User: Which surface of the target, an ArsR family transcriptional regulator from the Terrabacteria group, does this nanobody cover?

Target: MDTTTFSALAEPNRLQIVELLMGGPLSVGDIAEQLSLKQPQASKHLRVLLEAGLVEVQAEANRRHYGLRMEPLREMDEWLDSYRRIWNERYDNLDRYLAFLQSDPKDNH

Starting nanobody: QLQLVESGGGLVQAGGSMRLSCAASWNIGLYTMGWHRQAPGKQRELVAKIYDDDTDYADSVKGRFTISRDNTKNTVYLQMNSLKVEDTAVYYCAASFRLFLSEYWGQGTQVTVSS

Computed backbone of the complex, before any changes:
Amino acid sequence: MDTTTFSALAEPNRLQIVELLMGGPLSVGDIAEQLSLKQPQASKHLRVLLEAGLVEVQAEANRRHYGLRMEPLREMDEWLDSYRRIWNERYDNLDRYLAFLQSDPKDNH
Amino acid sequence: QLQLVESGGGLVQAGGSMRLSCAASWNIGLYTMGWHRQAPGKQRELVAKIYDDDTDYADSVKGRFTISRDNTKNTVYLQMNSLKVEDTAVYYCAASFRLFLSEYWGQGTQVTVSS
Repeated sequence: MDTTTFSALAEPNRLQIVELLMGGPLSVGDIAEQLSLKQPQASKHLRVLLEAGLVEVQAEANRRHYGLRMEPLREMDEWLDSYRRIWNERYDNLDRYLAFLQSDPKDNH
Repeated sequence: QLQLVESGGGLVQAGGSMRLSCAASWNIGLYTMGWHRQAPGKQRELVAKIYDDDTDYADSVKGRFTISRDNTKNTVYLQMNSLKVEDTAVYYCAASFRLFLSEYWGQGTQVTVSS
């Protein structure tokens, strides 16, 4: 699991784009309209998501459609579950339950 | 647009059984799915939730209700047995994924248990 994937989702607009794409592929214009973003903003976010492997370009005759790749999301979810399971076992040993998310540098801006 | 649609509610006699369904318009395989209920004048309460194969139930329904899912149909079910008048409520389907900020809710389906 690549930390680049987490970094790509650490921005609210990119999270919203990924959430929107759960319903199926969309063009940059559709994404921009639905999220009230300007097209250059949506394109920039999609480029970051594409480079992180979270989206893929779908084959269309006239326009690019971006589709969500589920595997990186599944990998992130499984990674979080592995830490939660470890910390749940340690909870019986009086360890802090929520500490499993503190392995990465924090960006609280 | 991501939607949850409940069905299967209605009128049933106490002691009877009823099955609720919740159809999702998207792939819910990574989602925690849940059923909540709200009786008149009461706060909405969690009834049951399922993530993967892990299930959890409110104490008031343990042994009587069973949550299940069919990921090929993106559908979640609530099998309700040994129904009591106290189970009368609007039942709502909910979906959440820990990596997302949004929670999704259905419109609700009325379940009425008569004595």

Reply: It covers two largely helical patches. One includes the target's L15, V18, E19 and M22; the other runs from M70 to R84, mixing hydrophobic and charged side chains. Numbering is sequential along each chain, not an antibody scheme. All structures and binding changes here are computational predictions rather than observations. Each design is compared with its parent, the best design so far.

User: What does R98→Y do in the binder's CDR3?

Reply: Predicted binding is essentially unchanged, so the parent stays. R98 forms salt bridges with target D77 and D81 but sits near the positive R84. Tyrosine hydrogen-bonds to D77 and still rests against target L80. Relief from repulsion may offset the lost salt bridges.

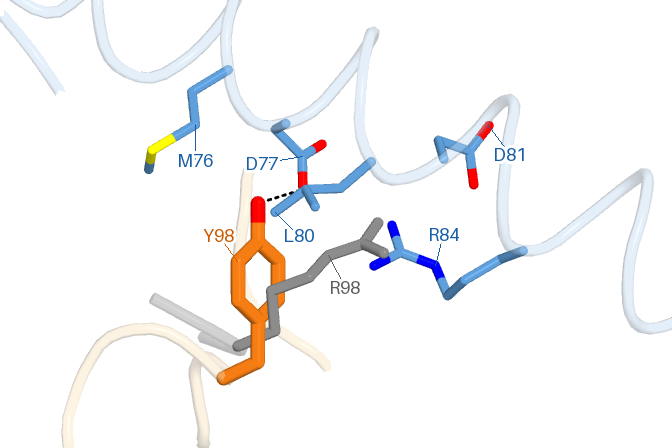
R98→Y beside target D77, L80, D81 and R84, with the old side chain gray, the new one orange and target residues blue. Throughout, dashed lines are the polar contacts of just the one model drawn; the description keeps to bonds found in a majority of the models.

User: And R98→D?

Reply: It is predicted to diminish binding sharply, and the binder cannot be placed reliably. A negative charge replacing arginine would probably repel target D77 and D81.

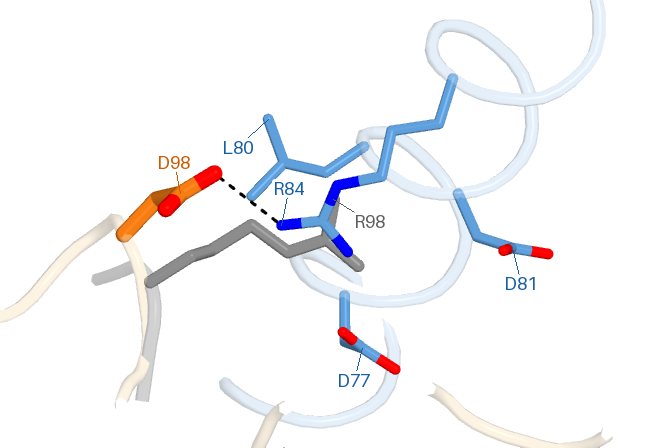
R98→D with target D77, L80, D81 and R84.

User: What about S102→R, also in CDR3?

Reply: Predicted binding is reduced. S102 hydrogen-bonds to target E19 through both backbone and side chain. Arginine offers a complementary charge but may be too long for that arrangement; its modelled position is uncertain.

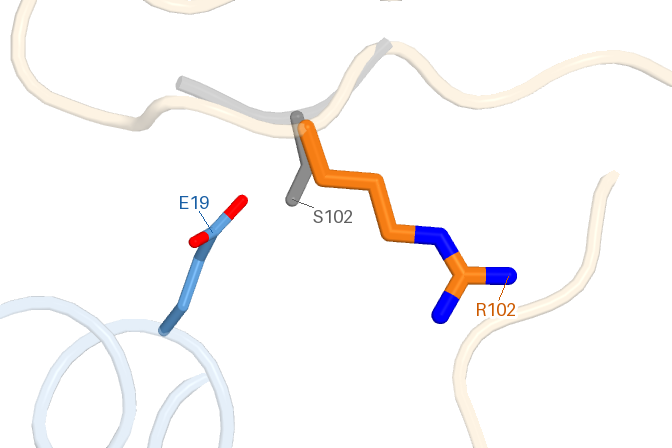
S102→R overlaid on the parent's pose, near target E19.

User: How does W26→R in CDR1 fare?

Reply: The calculation strongly disfavors it. W26 lies against target M22, and a charged side chain is probably a poor substitute for a broad ring beside methionine. No dependable structure emerges.

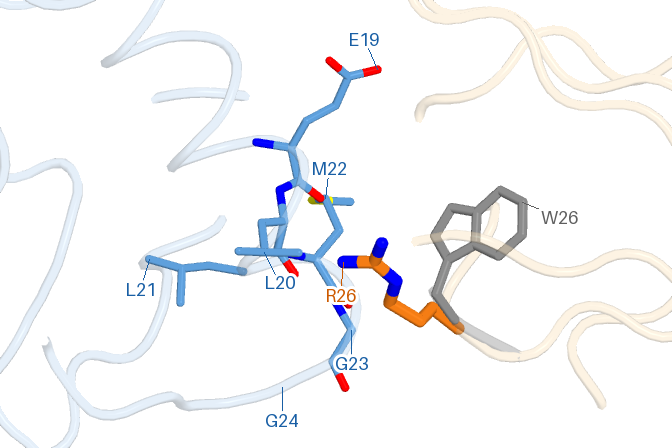
W26→R overlaid on the parent's pose, around target M22.

User: What happens with Y104→H in CDR3?

Reply: It is predicted to boost binding, and this design becomes the parent. Both side chains hydrogen-bond to target E19, while the binder's framework residue L2 loses contact with target M22. The smaller ring may fit better beside the glutamate, but the contacts do not explain the gain.

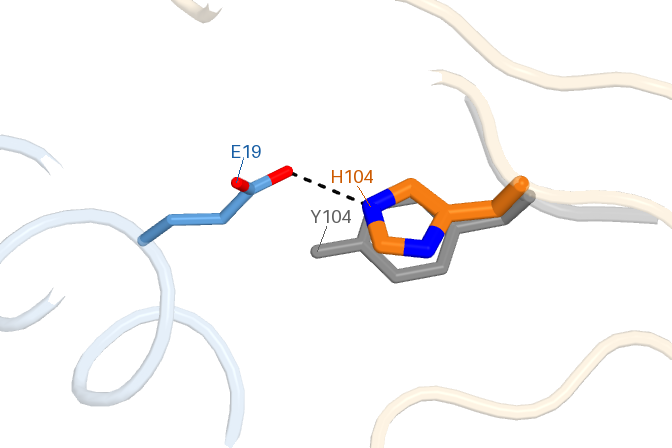
Y104→H beside target E19.

User: And S96→V/H104→Y?

Reply: Predicted binding is reduced. CDR3 position 96 has no steady target contact either way, and 104 keeps its bond to target E19. Nearby, binder F97 moves from target D77 to E19 and M22, while binder R98 trades packing against L80 and D81 for a backbone hydrogen bond with R84. Undoing the favorable histidine plausibly contributes, though valine may also reshape the loop.

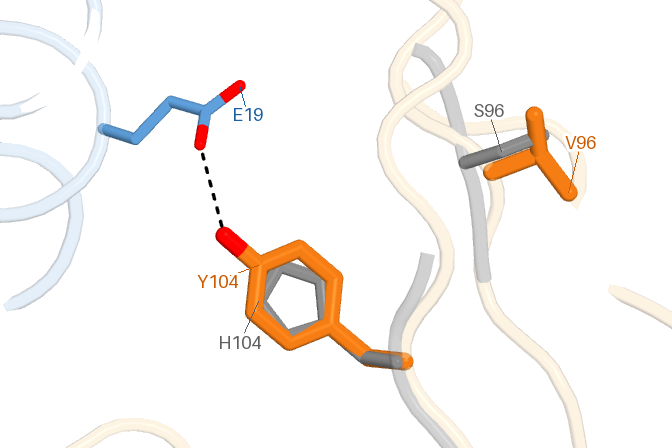
S96→V/H104→Y with target E19.

User: What about L30→Y/H104→Y?

Reply: This pair is strongly disfavored by the calculation. In the parent, CDR1's L30 nestles against target M70, L73 and R74, where tyrosine may be too bulky. The new contacts are uncertain, and the reversion at 104 may share the blame.

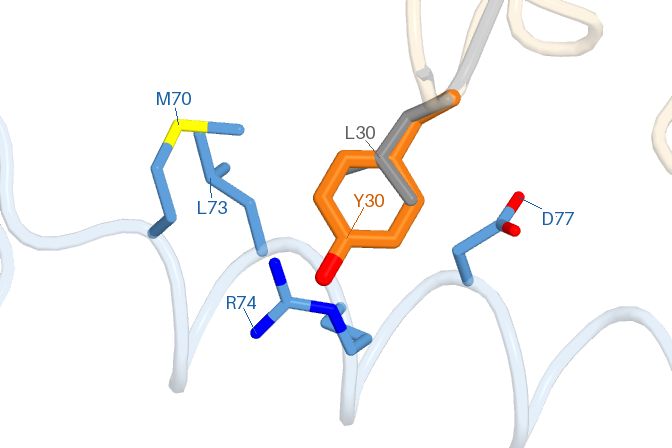
L30→Y overlaid on the parent's pose, near target M70, L73 and R74.

User: What does F100→L do in CDR3?

Reply: Predicted binding is improved, and L100 joins H104 in the parent. Phenylalanine touches target L15, V18, E19 and M22; leucine keeps only V18 and E19. Elsewhere, however, binder N27 gains a backbone-to-backbone hydrogen bond with target M22, binder Y31 hydrogen-bonds to target E19, and binder L2 leans on that same glutamate. The smaller side chain may let CDR1 settle closer.

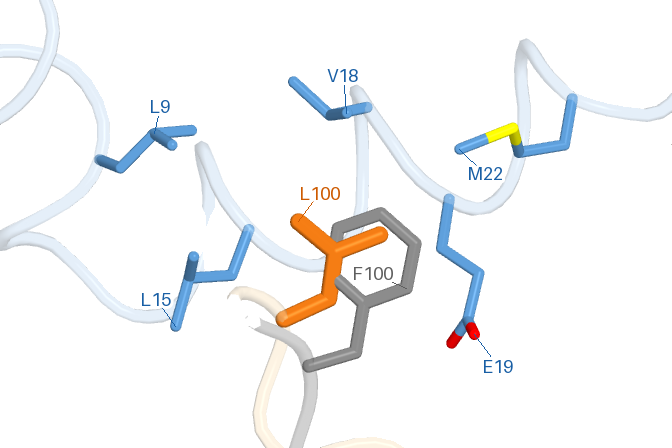
F100→L among target L15, V18, E19 and M22.

User: How about W26→R/Y51→D?

Reply: Predicted binding is greatly reduced, with no reliable placement. The tryptophan against target M22 is gone, and CDR2's Y51, which hydrogen-bonds to target D77, becomes an acid likely to repel it. W26→R is already costly alone, so the share owed to Y51→D is unknown.

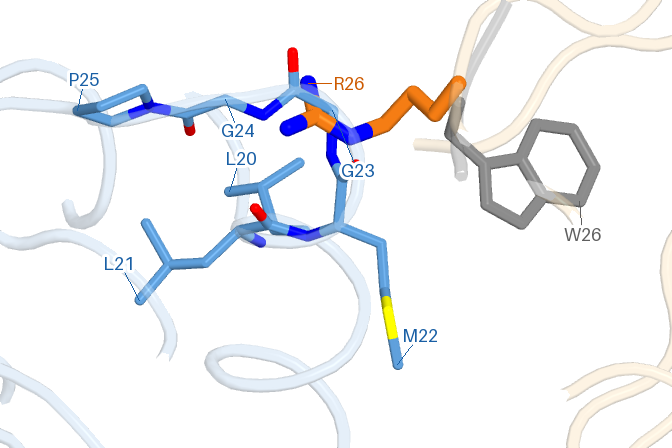
W26→R overlaid on the parent's pose, beside target L21, M22 and G23.

User: And L30→N?

Reply: It is predicted to diminish binding greatly. Asparagine is close to leucine in size but polar, so it probably suits target M70, L73 and the hydrocarbon stem of R74 poorly. How this design sits remains unresolved.

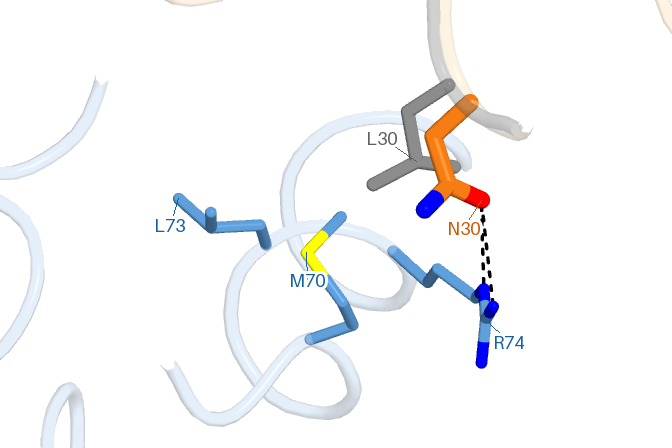
L30→N with target M70, L73 and R74.

User: What comes of Y31→H/L100→Y?

Reply: The calculation heavily disfavors it and gives no trustworthy arrangement. Binder Y31 bonds to target E19 and touches M22, which the shorter histidine may not reach. Tyrosine at 100 may crowd target V18 and E19, where leucine fits. Either mutation could be responsible.

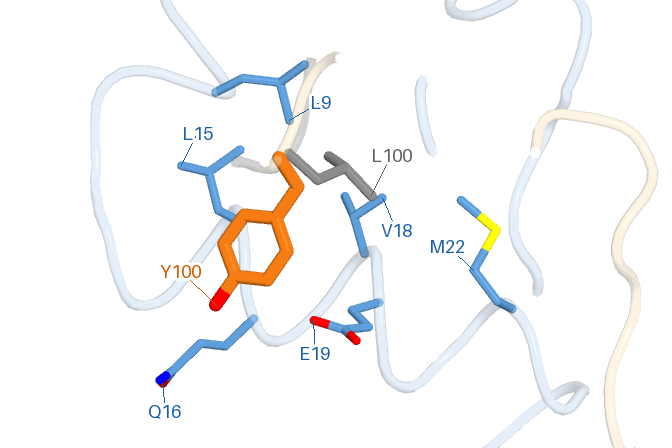
L100→Y among target L15, V18, E19 and M22.

User: What about L30→G?

Reply: Predicted binding is sharply reduced, and the geometry is uncertain. Glycine removes the side chain that meets target M70, L73 and R74, and may loosen CDR1. Together with the asparagine result, this suggests the site needs hydrophobic filling.

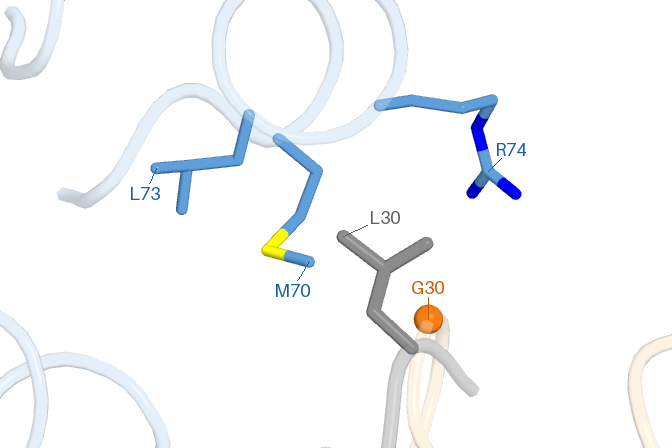
L30→G with target M70, L73 and R74.

User: How does N27→I/G29→E in CDR1 fare?

Reply: It is favored by the calculation, and both mutations pass into the parent. G29 has no steady target contact, whereas E29 lies along target R74 and forms a salt bridge with it. I27 retains the backbone bond to target M22. The new charge pair is a plausible cause, but the binder also shifts, and neither mutation is assessed alone.

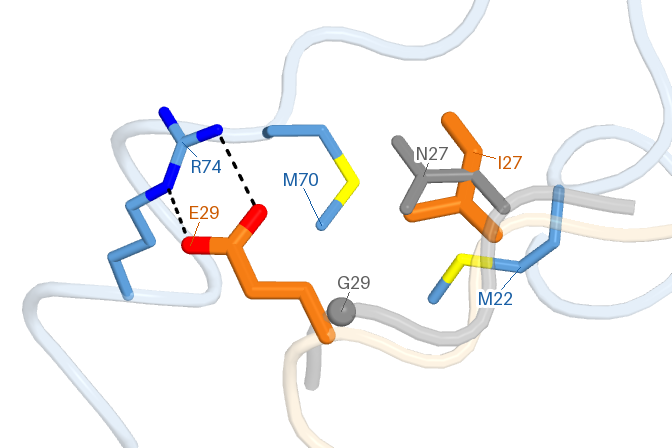
N27→I/G29→E near target M22, M70 and R74.

User: And Y31→W/R98→Y?

Reply: Predicted binding is reduced. Binder W31 loses tyrosine's hydrogen bond to target E19 and only grazes E19 and M22. Binder Y98 bonds to target D77 and touches L80 and R84, but forfeits the salt bridges. The binder moves, and its H104 loses packing against E19. Since R98→Y is neutral in an earlier parent, Y31→W is the likelier cause.

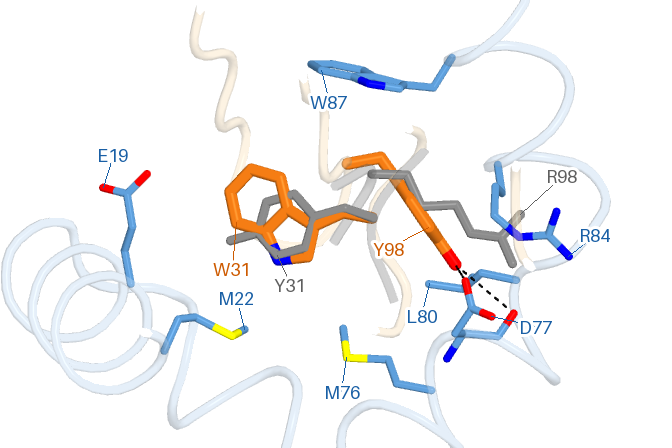
Y31→W/R98→Y near target E19, M22, D77 and L80, with the parent overlaid on the new pose.

User: What does I27→N/S102→L do?

Reply: It is predicted to diminish binding substantially. Binder N27 merely brushes target M22 and M70, without the backbone bond, and binder L102 touches target E19 without serine's hydrogen bond. As the binder shifts, E19 also loses its bond from Y31 and its contact with L100. Disruption around this glutamate may explain the loss, though the two mutations cannot be separated.

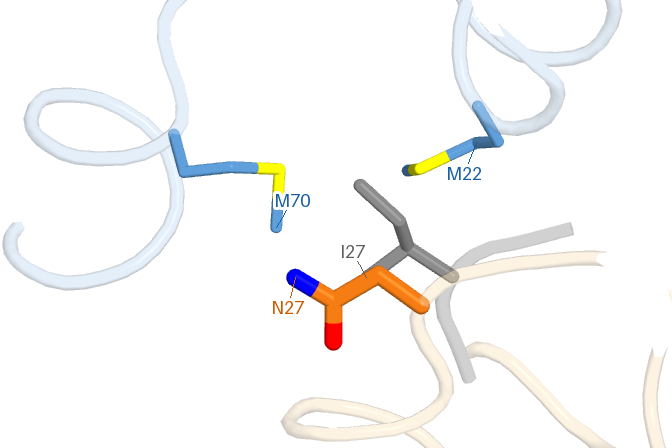
I27→N beside target M22 and M70.

User: What about W26→Q/L100→K?

Reply: The calculation strongly disfavors it, leaving the binder's position in doubt. Glutamine replaces the ring against target M22, and lysine brings a charge to where leucine meets target L15, V18 and E19. Lost hydrophobic contact probably outweighs any attraction to E19.

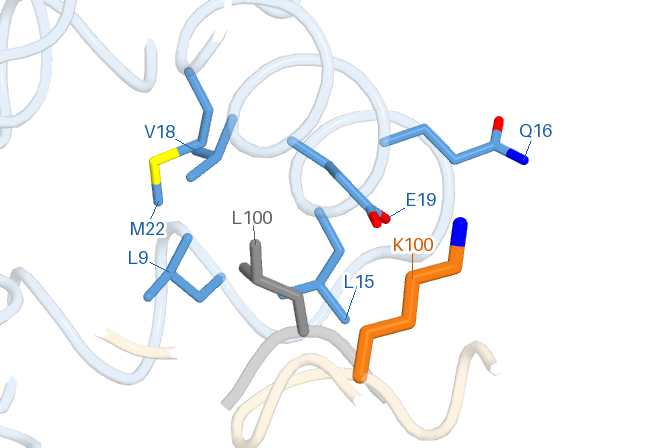
L100→K among target L15, V18, E19 and M22.

User: And A94→T?

Reply: Predicted binding is about unchanged, so the parent keeps alanine. Neither residue, at the base of CDR3, makes lasting contact with the target.

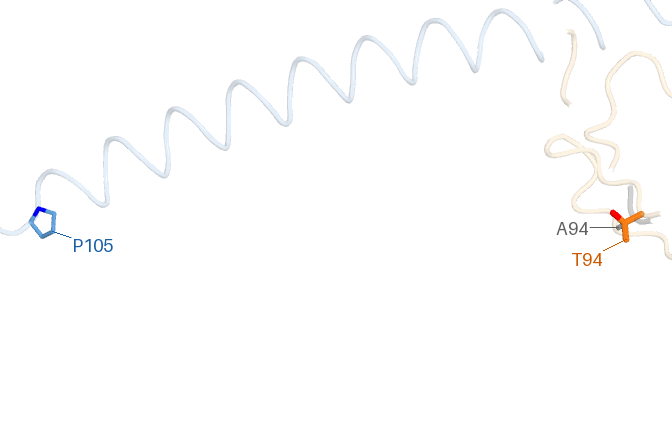
A94→T with target P105.

User: Which design is best overall?

Reply: The one carrying N27→I/G29→E/F100→L/Y104→H. Its predicted binding is greatly improved over the start, with moderate confidence in the modelled interface.

Final nanobody: QLQLVESGGGLVQAGGSMRLSCAASWIIELYTMGWHRQAPGKQRELVAKIYDDDTDYADSVKGRFTISRDNTKNTVYLQMNSLKVEDTAVYYCAASFRLLLSEHWGQGTQVTVSS

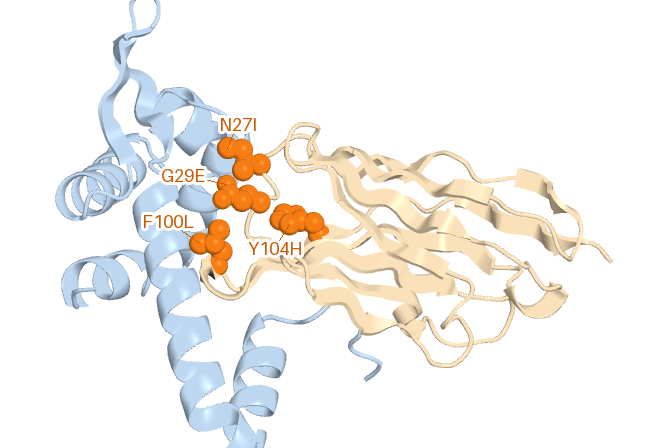
The whole final complex, with the target pale blue, the binder pale orange and side chains that differ from the start as orange spheres.

User: What does this target want from a binder?

Reply: The predictions favor well-sized hydrophobic side chains bordered by polar partners. In the binder, that means tryptophan at 26 against target M22, leucine at 30 against target M70 and L73, and leucine rather than phenylalanine at 100 near target L15 and V18.

They also favor hydrogen bonds to target E19 from binder Y31, S102 and H104, and the I27/E29 pair, which supplies a backbone bond to target M22 and a salt bridge to R74. Target D77 and D81 are met by binder Y51 and R98, with tyrosine tolerated at 98 in the starting design.

The calculation argues against an acid at binder position 98, arginine at 26 or 102, and asparagine or glycine at 30. Bulkier residues at 30, 31 or 102 and polar ones at 100 also look risky, though most of that evidence comes from paired mutations.